Mutations in a nanobody against a DNA methylase domain

The target is a DNA methylase N-4/N-6 domain-containing protein from a marine sediment metagenome.

Target sequence: MTKPFAPEFKREEHGWITFPPDQQDRKSLFFPNGVMKHPAKMNFHLQQAIIKYVAEPGNVLLDPFGGTGTLMIAALQGYRVILLEIEDGYHRLQLEAAANLDIQVPGAGQLVTLLHGDNRMLLPIPCNHVITSPPYAQAMKATKVRKRREDAPDNWLVEQDERMLAYSKSPRNISKINPFLYNMEMRKIYQLCYQSLPVGGTMTTVIKDRIVDGKRVYLSKWADKVCKAAGFTLELWEKWKALGHGFTKIAASQGKQVVWDEDILIYRRTT

Starting nanobody, numbered sequentially along the chain: EVQLVESGGGLVQAGGSLRLSCVASGITLQYVYTAWYRQPPGNERDWVATIFLSTTQYADSVKGRFTVSRDNAKNTLYLQMNSLEPEDTATYYCWDQLTDIWGQGTLVTVSS

Predicted starting complex, target first:
């Protein structure tokens, strides 16, 4: 009945999928060296498992948070790939990767469309499937900001020292705003992704919950509510154990609460 | 058109070794998941080993005895089988995940 997801990969004791590391393969592919310095990259095996589950050969795949451009690997397999990215640095890395891709496999670069800009302004864009891992807004530092009004959300950090953080203003890159504002902008993006898809199209969002003030913030549960409200039907909810990076390992070694799992949420547009 | 052609099967005594080959056309094995499966007589196909880029995975029953590899220049998948046991007797198939295409199979018989 139900199509299996990533049946080739082991599940650890919590039932979370374990994917192998991909750093050496990433170095041997078309990605420029600058990609290796950035921490937030979707694991290749996870991405391939998603593509196997949702896509047919030749489908158009969209990532509204293109980042360093991991989804371009699908162009080697004949998929068409559209990446949206607001940050100049990431977009430049994507351009370099696409040029290298086209050198490695002549013509493959023609399967890749790279759009530099705010995905809220670029969407909707017709595609068969959305596959993305949105950046999570960095947890606000324990710095103080005077609240100006009682309408401020209860769940965001406020700096209280006499210096206002000019950096608390909302930039175009939503990963740099407080968690409440981040969730509101993600609602809009998920709605635009729904509009980008035909009936039968899917959106996969890979989400890591966050620790804020020692408490887990369930971004995955919120995304589920918002995606369903946008009209999506939840088809699959799995977890994988992320391999961890320096900051997570440091926090764990200090006895702090950490999040090791990421949620894989696959939605289908049924209407 | 994608085709996968296995070869290298045969009769071997227990404890022996064989190397299977799977030559692919119409697909570049370097960039896709490919796998070996086997079908013992009268049984269903069982997963044996998978390779994607530099990552390999093995069924517990063959781990340490079998090695999957790929030659990108020849577009060929290999299965090196050592310390063969009678329970390894099966028709061995290669499989391409992207197109869900199977080869015709090559028979391996391990005599006691």
């Amino acid at each position: 009945m139900t199509k299996p997801f990533a049946p080739e990969f082991k599940r650890e004791e919590h039932g979370w999928i374990t994917f192998p590391p991909d750093q050496q393969d990433r170095k041997s592919l078309f990605f420029p060296n600058g990609v290796m310095k950035h921490p937030a990259k979707m694991n290749f095996h996870l991405q391939q498992a998603i593509i196997k589950y949702v896509a047919e050969p030749g489908n158009v795949l969209l990532d509204p948070f293109g980042g360093t451009g991991t989804l371009m690997i699908a162009a080697l397999q004949g998929y068409r790939v559209i990446l949206l990215e607001i940050e100049d640095g990431y977009h430049r890395l994507q351009l370099e990767a696409a040029a290298n891709l086209d050198i490695q496999v002549p013509g493959a670069g023609q399967l890749v469309t790279l759009l530099h800009g705010d995905n809220r302004m670029l969407l909707p864009i017709p595609c068969n499937h959305v596959i993305t891992s949105p950046p999570y807004a960095q947890a606000m530092k324990a710095t103080k900001v005077r609240k100006r009004r009682e309408d401020a959300p209860d769940n965001w950090l406020v700096e209280q020292d006499e210096r206002m953080l000019a950096y608390s203003k909302s930039p175009r890159n939503i990963s740099k705003i407080n968690p409440f504002l981040y969730n509101m902008e993600m609602r809009k993006i998920y709605q635009l992704c729904y509009q980008s898809l035909p009936v039968g199209g899917t959106m996969t969002t890979v989400i890591k919950d966050r620790i804020v003030d020692g408490k887990r913030v369930y971004l995955s549960k919120w995304a589920d509510k918002v995606c369903k409200a946008a009209g999506f039907t939840l088809e699959l909810w799995e977890k994988w154990k992320a391999l961890g990076h320096g900051f997570t390992k440091i926090a764990a070694s200090q006895g702090k609460q950490v999040v090791w799992d990421e949620d894989i949420l696959i939605y289908r547009r049924t209407t | 058109e994608v085709q996968l052609v296995e070869s290298g099967g045969g009769l071997v005594q227990a404890g022996g070794s064989l190397r299977l080959s799977c030559v692919a056309s119409g697909i570049t094995l370097q960039y896709v998941y490919t796998a070996w499966y086997r079908q013992p007589p009268g049984n269903e196909r069982d997963w044996v080993a998978t390779i994607f880029l530099s990552t390999t995975q093995y069924a517990d029953s063959v781990k340490g005895r079998f090695t999957v590899s790929r030659d990108n220049a020849k577009n060929t998948l290999y299965l090196q089988m050592n310390s063969l046991e009678p329970e390894d007797t099966a028709t061995y198939y290669c499989w391409d995940q992207l197109t869900d295409i199977w080869g015709q199979g090559t028979l391996v018989t391990v005599s006691s």

Every structure and binding outcome here is computed, and none has been measured.

The first mutant carries Q57E in the binder's CDR2, where the glutamine lies against target F9 and hydrogen-bonds to the backbone of target E8. With Q57E, the binder is predicted to hold the target less firmly, and the starting design remains the incumbent. The mutant cannot be placed on the target with confidence. Glutamate lacks the amide's hydrogen-bond donor and would bring negative charge near E8, and either change could be responsible.

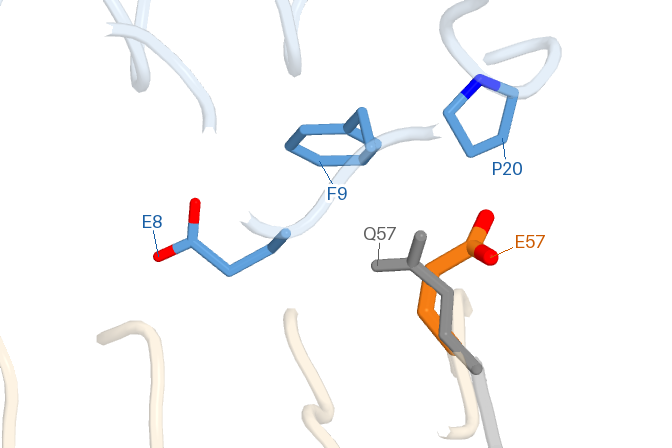
Q57E beside target E8, F9 and P20, with the old side chain in gray, the new one in orange and target residues in blue. Only one of the repeated predictions is pictured each time, with dashes for its possible hydrogen bonds; a bond that most other predictions lack is treated as absent in the text.

Q57R replaces the same glutamine with a longer, positively charged residue. This mutation is predicted to weaken binding greatly and is discarded. Again no reliable complex emerges. Since both charges fare poorly, the size and neutrality of glutamine may matter more than attraction to E8.

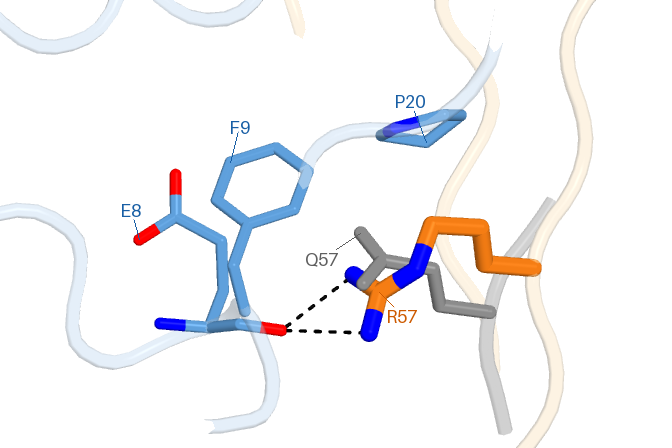
Q57R beside target E8, F9 and P20.

L98W enlarges a CDR3 leucine that rests against target Q77 and Y79. Predicted affinity after L98W is much reduced, so leucine stays. The binding geometry is uncertain, though the rigid indole may simply be too large for the space.

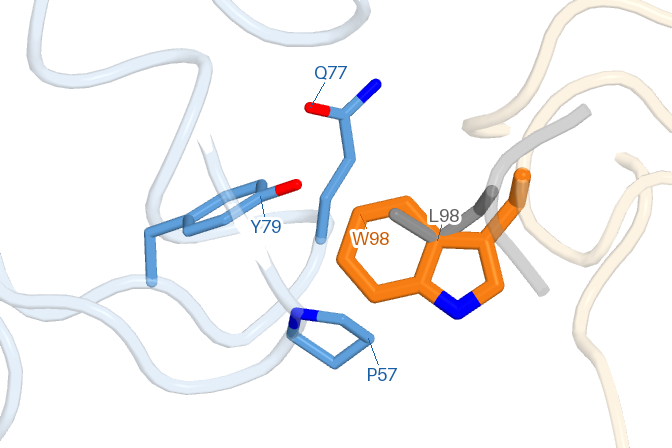
L98W beside target P57, Q77 and Y79.

S54V alters a CDR2 serine that hydrogen-bonds to target D25 through both backbone and side chain. With S54V, the binder is expected to hold the target more firmly, and this mutant becomes the incumbent. Valine keeps the backbone bond and presses against target Q24 and D25. Binder T55 gains a backbone bond to D25, and binder Y31 reaches target L29. Closer packing apparently more than repays the lost hydroxyl.

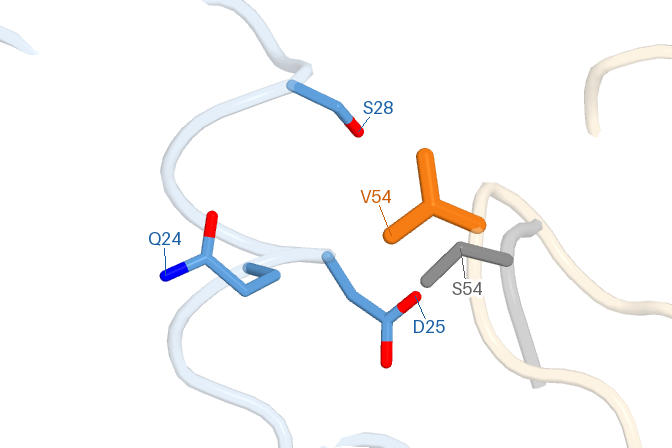
S54V beside target Q24, D25 and S28.

F52L and L53H come together in CDR2. In the incumbent, F52 touches target H45, Q48 and I73, while L53 touches target D25, L29 and F44. The pair is predicted to weaken binding sharply and is dropped. No trustworthy arrangement of the complex is found. Shrinking the aromatic residue and putting a polar ring on a largely hydrophobic patch could each be costly, but their effects cannot be separated.

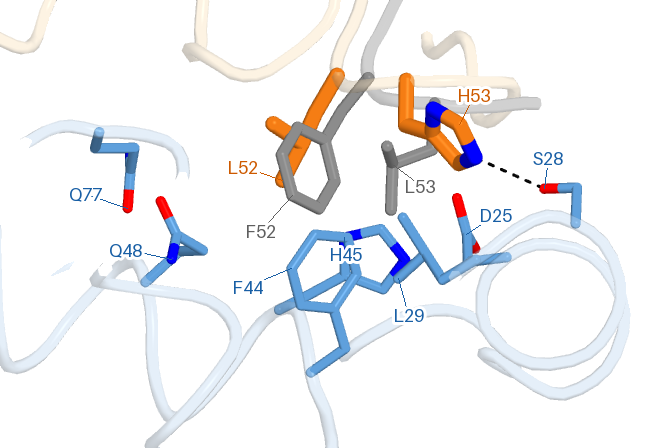
F52L and L53H among target D25, L29, F44, H45 and Q48.

T55I changes a CDR2 threonine that sits against target P20 and H45 and bonds to D25 through backbone and side chain. Computed affinity after T55I falls steeply, and the incumbent stands. The model gives no dependable placement. Isoleucine adds bulk and removes a hydroxyl, which suggests that D25, having lost the serine at binder position 54, needs this remaining partner.

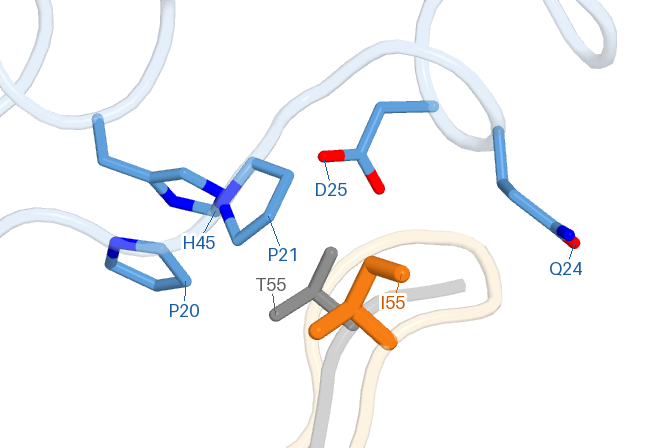
T55I beside target P20, D25 and H45.

The next mutant combines Y33R in CDR1 with T99R in CDR3. Y33 touches target F9, H45 and Q48 and hydrogen-bonds to H45, whereas T99 has no lasting contact with the target. With both arginines, the binder is predicted to grip more firmly, and both pass into the new incumbent. R33 keeps the F9 contact and the H45 bond, while R99 reaches target P57 and bonds to the backbone of target Q77. Binder Q97 gains a bond to E8, and binder L53 shifts from F44 to I73. The longer reach at position 99 may help, but neither mutation can be credited alone.

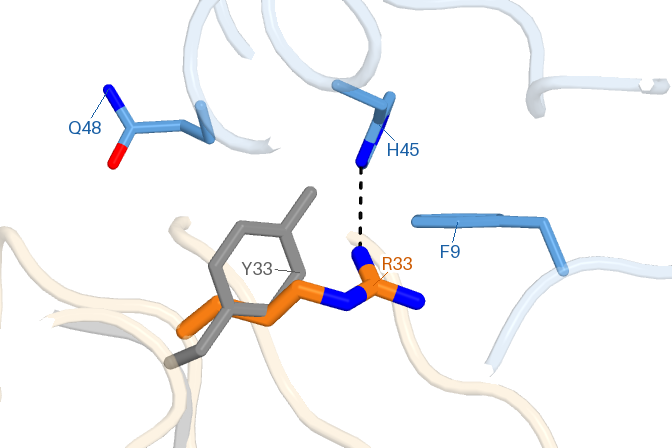
Y33R beside target F9, H45 and Q48.

Q97Y replaces a CDR3 glutamine that bonds to target E8 and leans on target K52. The mutation is predicted to strengthen binding greatly and is carried forward. Tyrosine still bonds to E8, lies against target E8, Q48, A49 and K52, and adds a bond from its backbone to K52. Binder V32 now touches Q77 and binder L98 touches K52, although the binder's F52 leaves I73 and its R99 leaves P57. The ring probably fills space that glutamine left open while preserving the polar link.

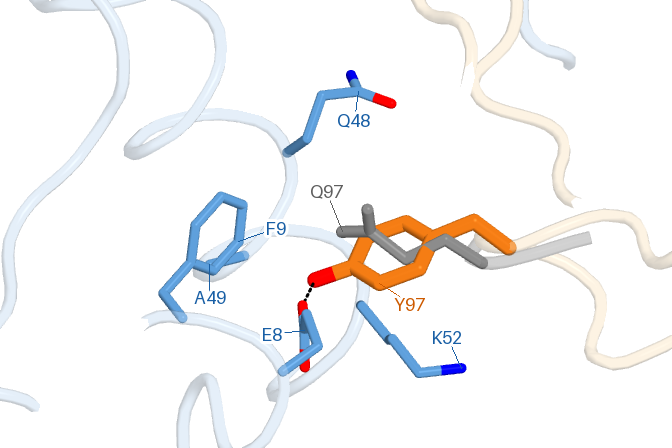
Q97Y among target E8, Q48, A49 and K52.

Y97S reduces that tyrosine, with its contacts from E8 to K52, to a small hydroxyl-bearing residue. Predicted affinity after Y97S is far lower, and tyrosine is retained. Serine keeps the bonds to E8 and K52 but none of the ring's packing. Binder V32, W95 and L98 also lose their contacts with target Q77, K52 and I51, respectively. Hydrogen bonds alone seem insufficient here, which points to the ring as the source of the earlier gain.

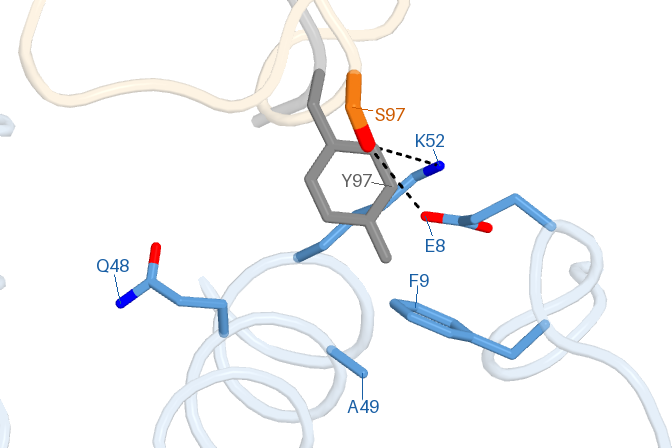
Y97S among target E8, Q48, A49 and K52.

F52Y adds a hydroxyl to the CDR2 phenylalanine, which now lies against target F44, H45 and Q48. With F52Y, the binder is predicted to hold the target about as firmly as before, and the incumbent keeps phenylalanine. Tyrosine preserves those contacts and bonds to target Q48 and Q77, while binder L53 regains F44. The new bonds may only offset the cost of taking the polar groups out of water.

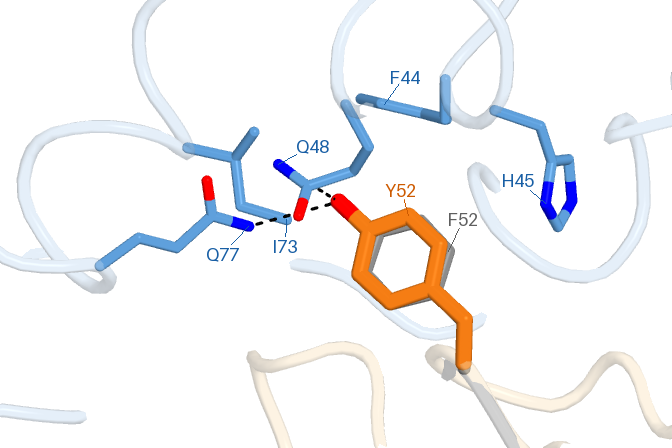
F52Y beside target F44, H45, Q48 and Q77.

Y31Q changes a CDR1 tyrosine that spans target L29, L76 and V105, hydrogen-bonds to target Q104, and bonds through its backbone to Q77. This mutation is expected to weaken binding severely and is set aside. Glutamine retains only the L76 contact and the backbone bond. Binder V32 loses Q77, and binder L53 trades I73 for F44. A flexible amide appears unable to cover this hydrophobic patch as the ring does.

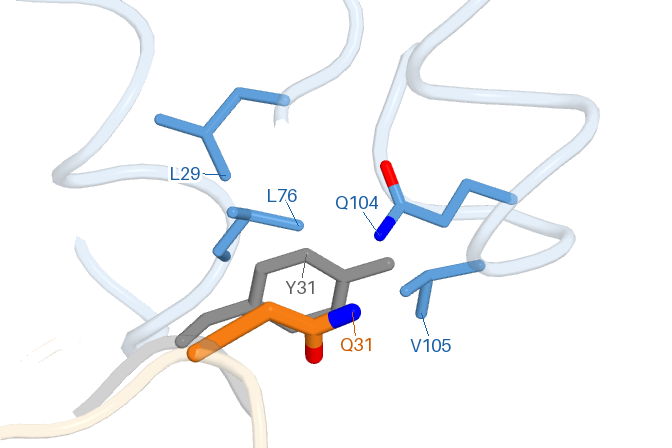
Y31Q beside target L29, L76, Q104 and V105.

Y31A and Y97W alter both tyrosines at once, the first lying on the patch around target L76 and the second between target E8 and K52. Modelled affinity after this pair is greatly reduced, and neither mutation is kept. Tryptophan reproduces the contacts of Y97, whereas alanine loses L29, V105 and Q104. Binder V32 and W95 also drop away from the target. The resemblance to Y31Q makes Y31A the likelier cause, but the effect of tryptophan alone remains unknown.

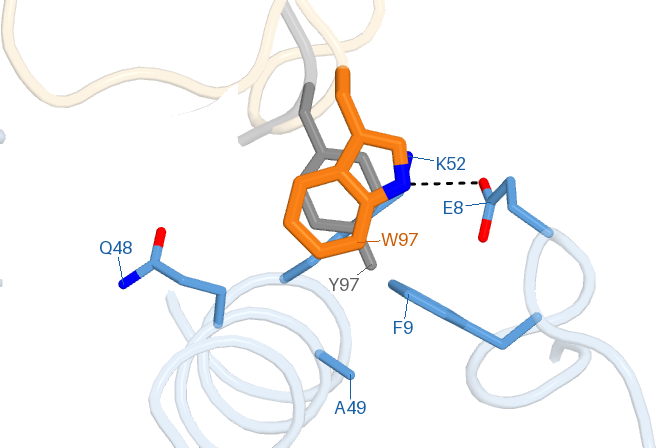
Y97W among target E8, Q48, A49 and K52.

R33P and Y97D replace the arginine that engages target F9 and H45 and the tyrosine that lies along E8, Q48, A49 and K52. With these mutations, the binder is predicted to hold the target far less firmly, so the incumbent is unchanged. Proline loses F9 and H45 and only grazes Q48 and Q77. Aspartate forms a salt bridge with K52, but it sits near the like-charged E8 and gives up most of the ring's packing. Binder F52 and R99 recover their contacts with I73 and P57. Either mutation could account for the decline, and the salt bridge does not rescue the pair.

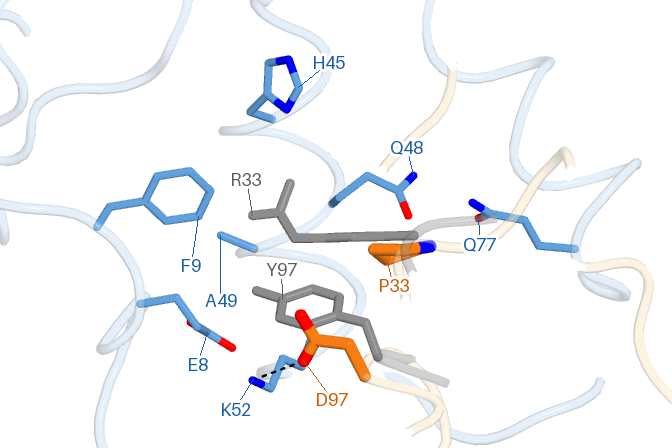
R33P and Y97D among target E8, F9, H45, Q48 and K52.

Y31D puts a short acidic residue in place of the tyrosine that touches target L29, L76, V105 and Q104. It is predicted to weaken binding greatly and is not adopted. Like glutamine and alanine, aspartate keeps only L76 and the backbone bond to Q77, and binder V32 again loses Q77. The shared pattern suggests that the missing tyrosine side chain is the main problem, whatever the charge adds.

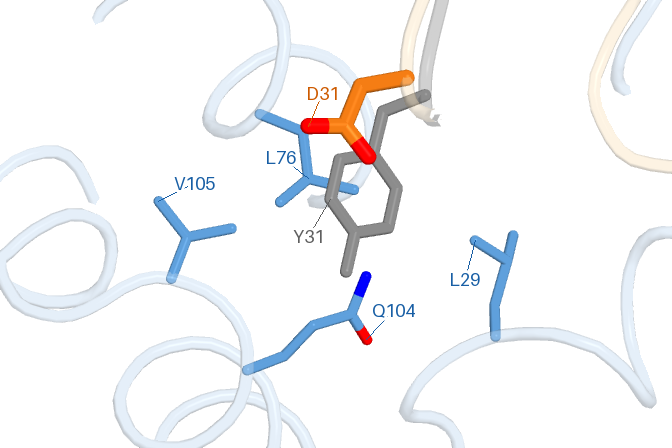
Y31D beside target L29, L76, Q104 and V105.

The best design overall carries Y33R, S54V, Q97Y and T99R. It is predicted to bind far better than the starting nanobody, and its interface is modelled with confidence.

Final sequence: EVQLVESGGGLVQAGGSLRLSCVASGITLQYVRTAWYRQPPGNERDWVATIFLVTTQYADSVKGRFTVSRDNAKNTLYLQMNSLEPEDTATYYCWDYLRDIWGQGTLVTVSS

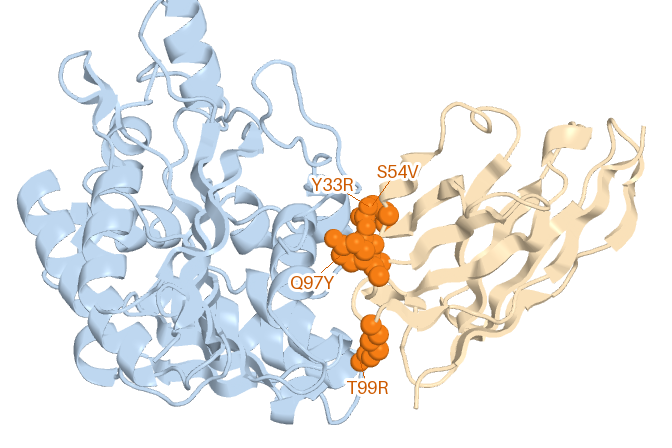
The final complex, with the target in pale blue, the binder in pale orange and the side chains that differ from the start as orange spheres.

Against this target, the predictions favor tyrosine at binder positions 31 and 97, each combining a broad ring with a polar tip. Y31 covers target L29, L76 and V105 and bonds to Q104, while Y97 lies against target Q48, A49 and K52 and bonds to E8. In CDR2 they favor phenylalanine or tyrosine at 52 and leucine at 53, although the case for leucine rests on a double mutant. Beside target D25, they favor valine at 54 for packing and threonine at 55 for hydrogen bonding. Leucine suits position 98, and the arginines at 33 and 99, which bond to target H45 and the Q77 backbone, are supported as a pair.

The predictions argue against trading either tyrosine for a smaller, non-aromatic residue, and against isoleucine at 55 or tryptophan at 98. They also disfavor glutamate and arginine at 57, though these were tried only in the starting design and Q57 is not among the final contacts. An added hydrogen bond or salt bridge is not enough by itself, and the favored designs keep their polar contacts while fitting closely against the target.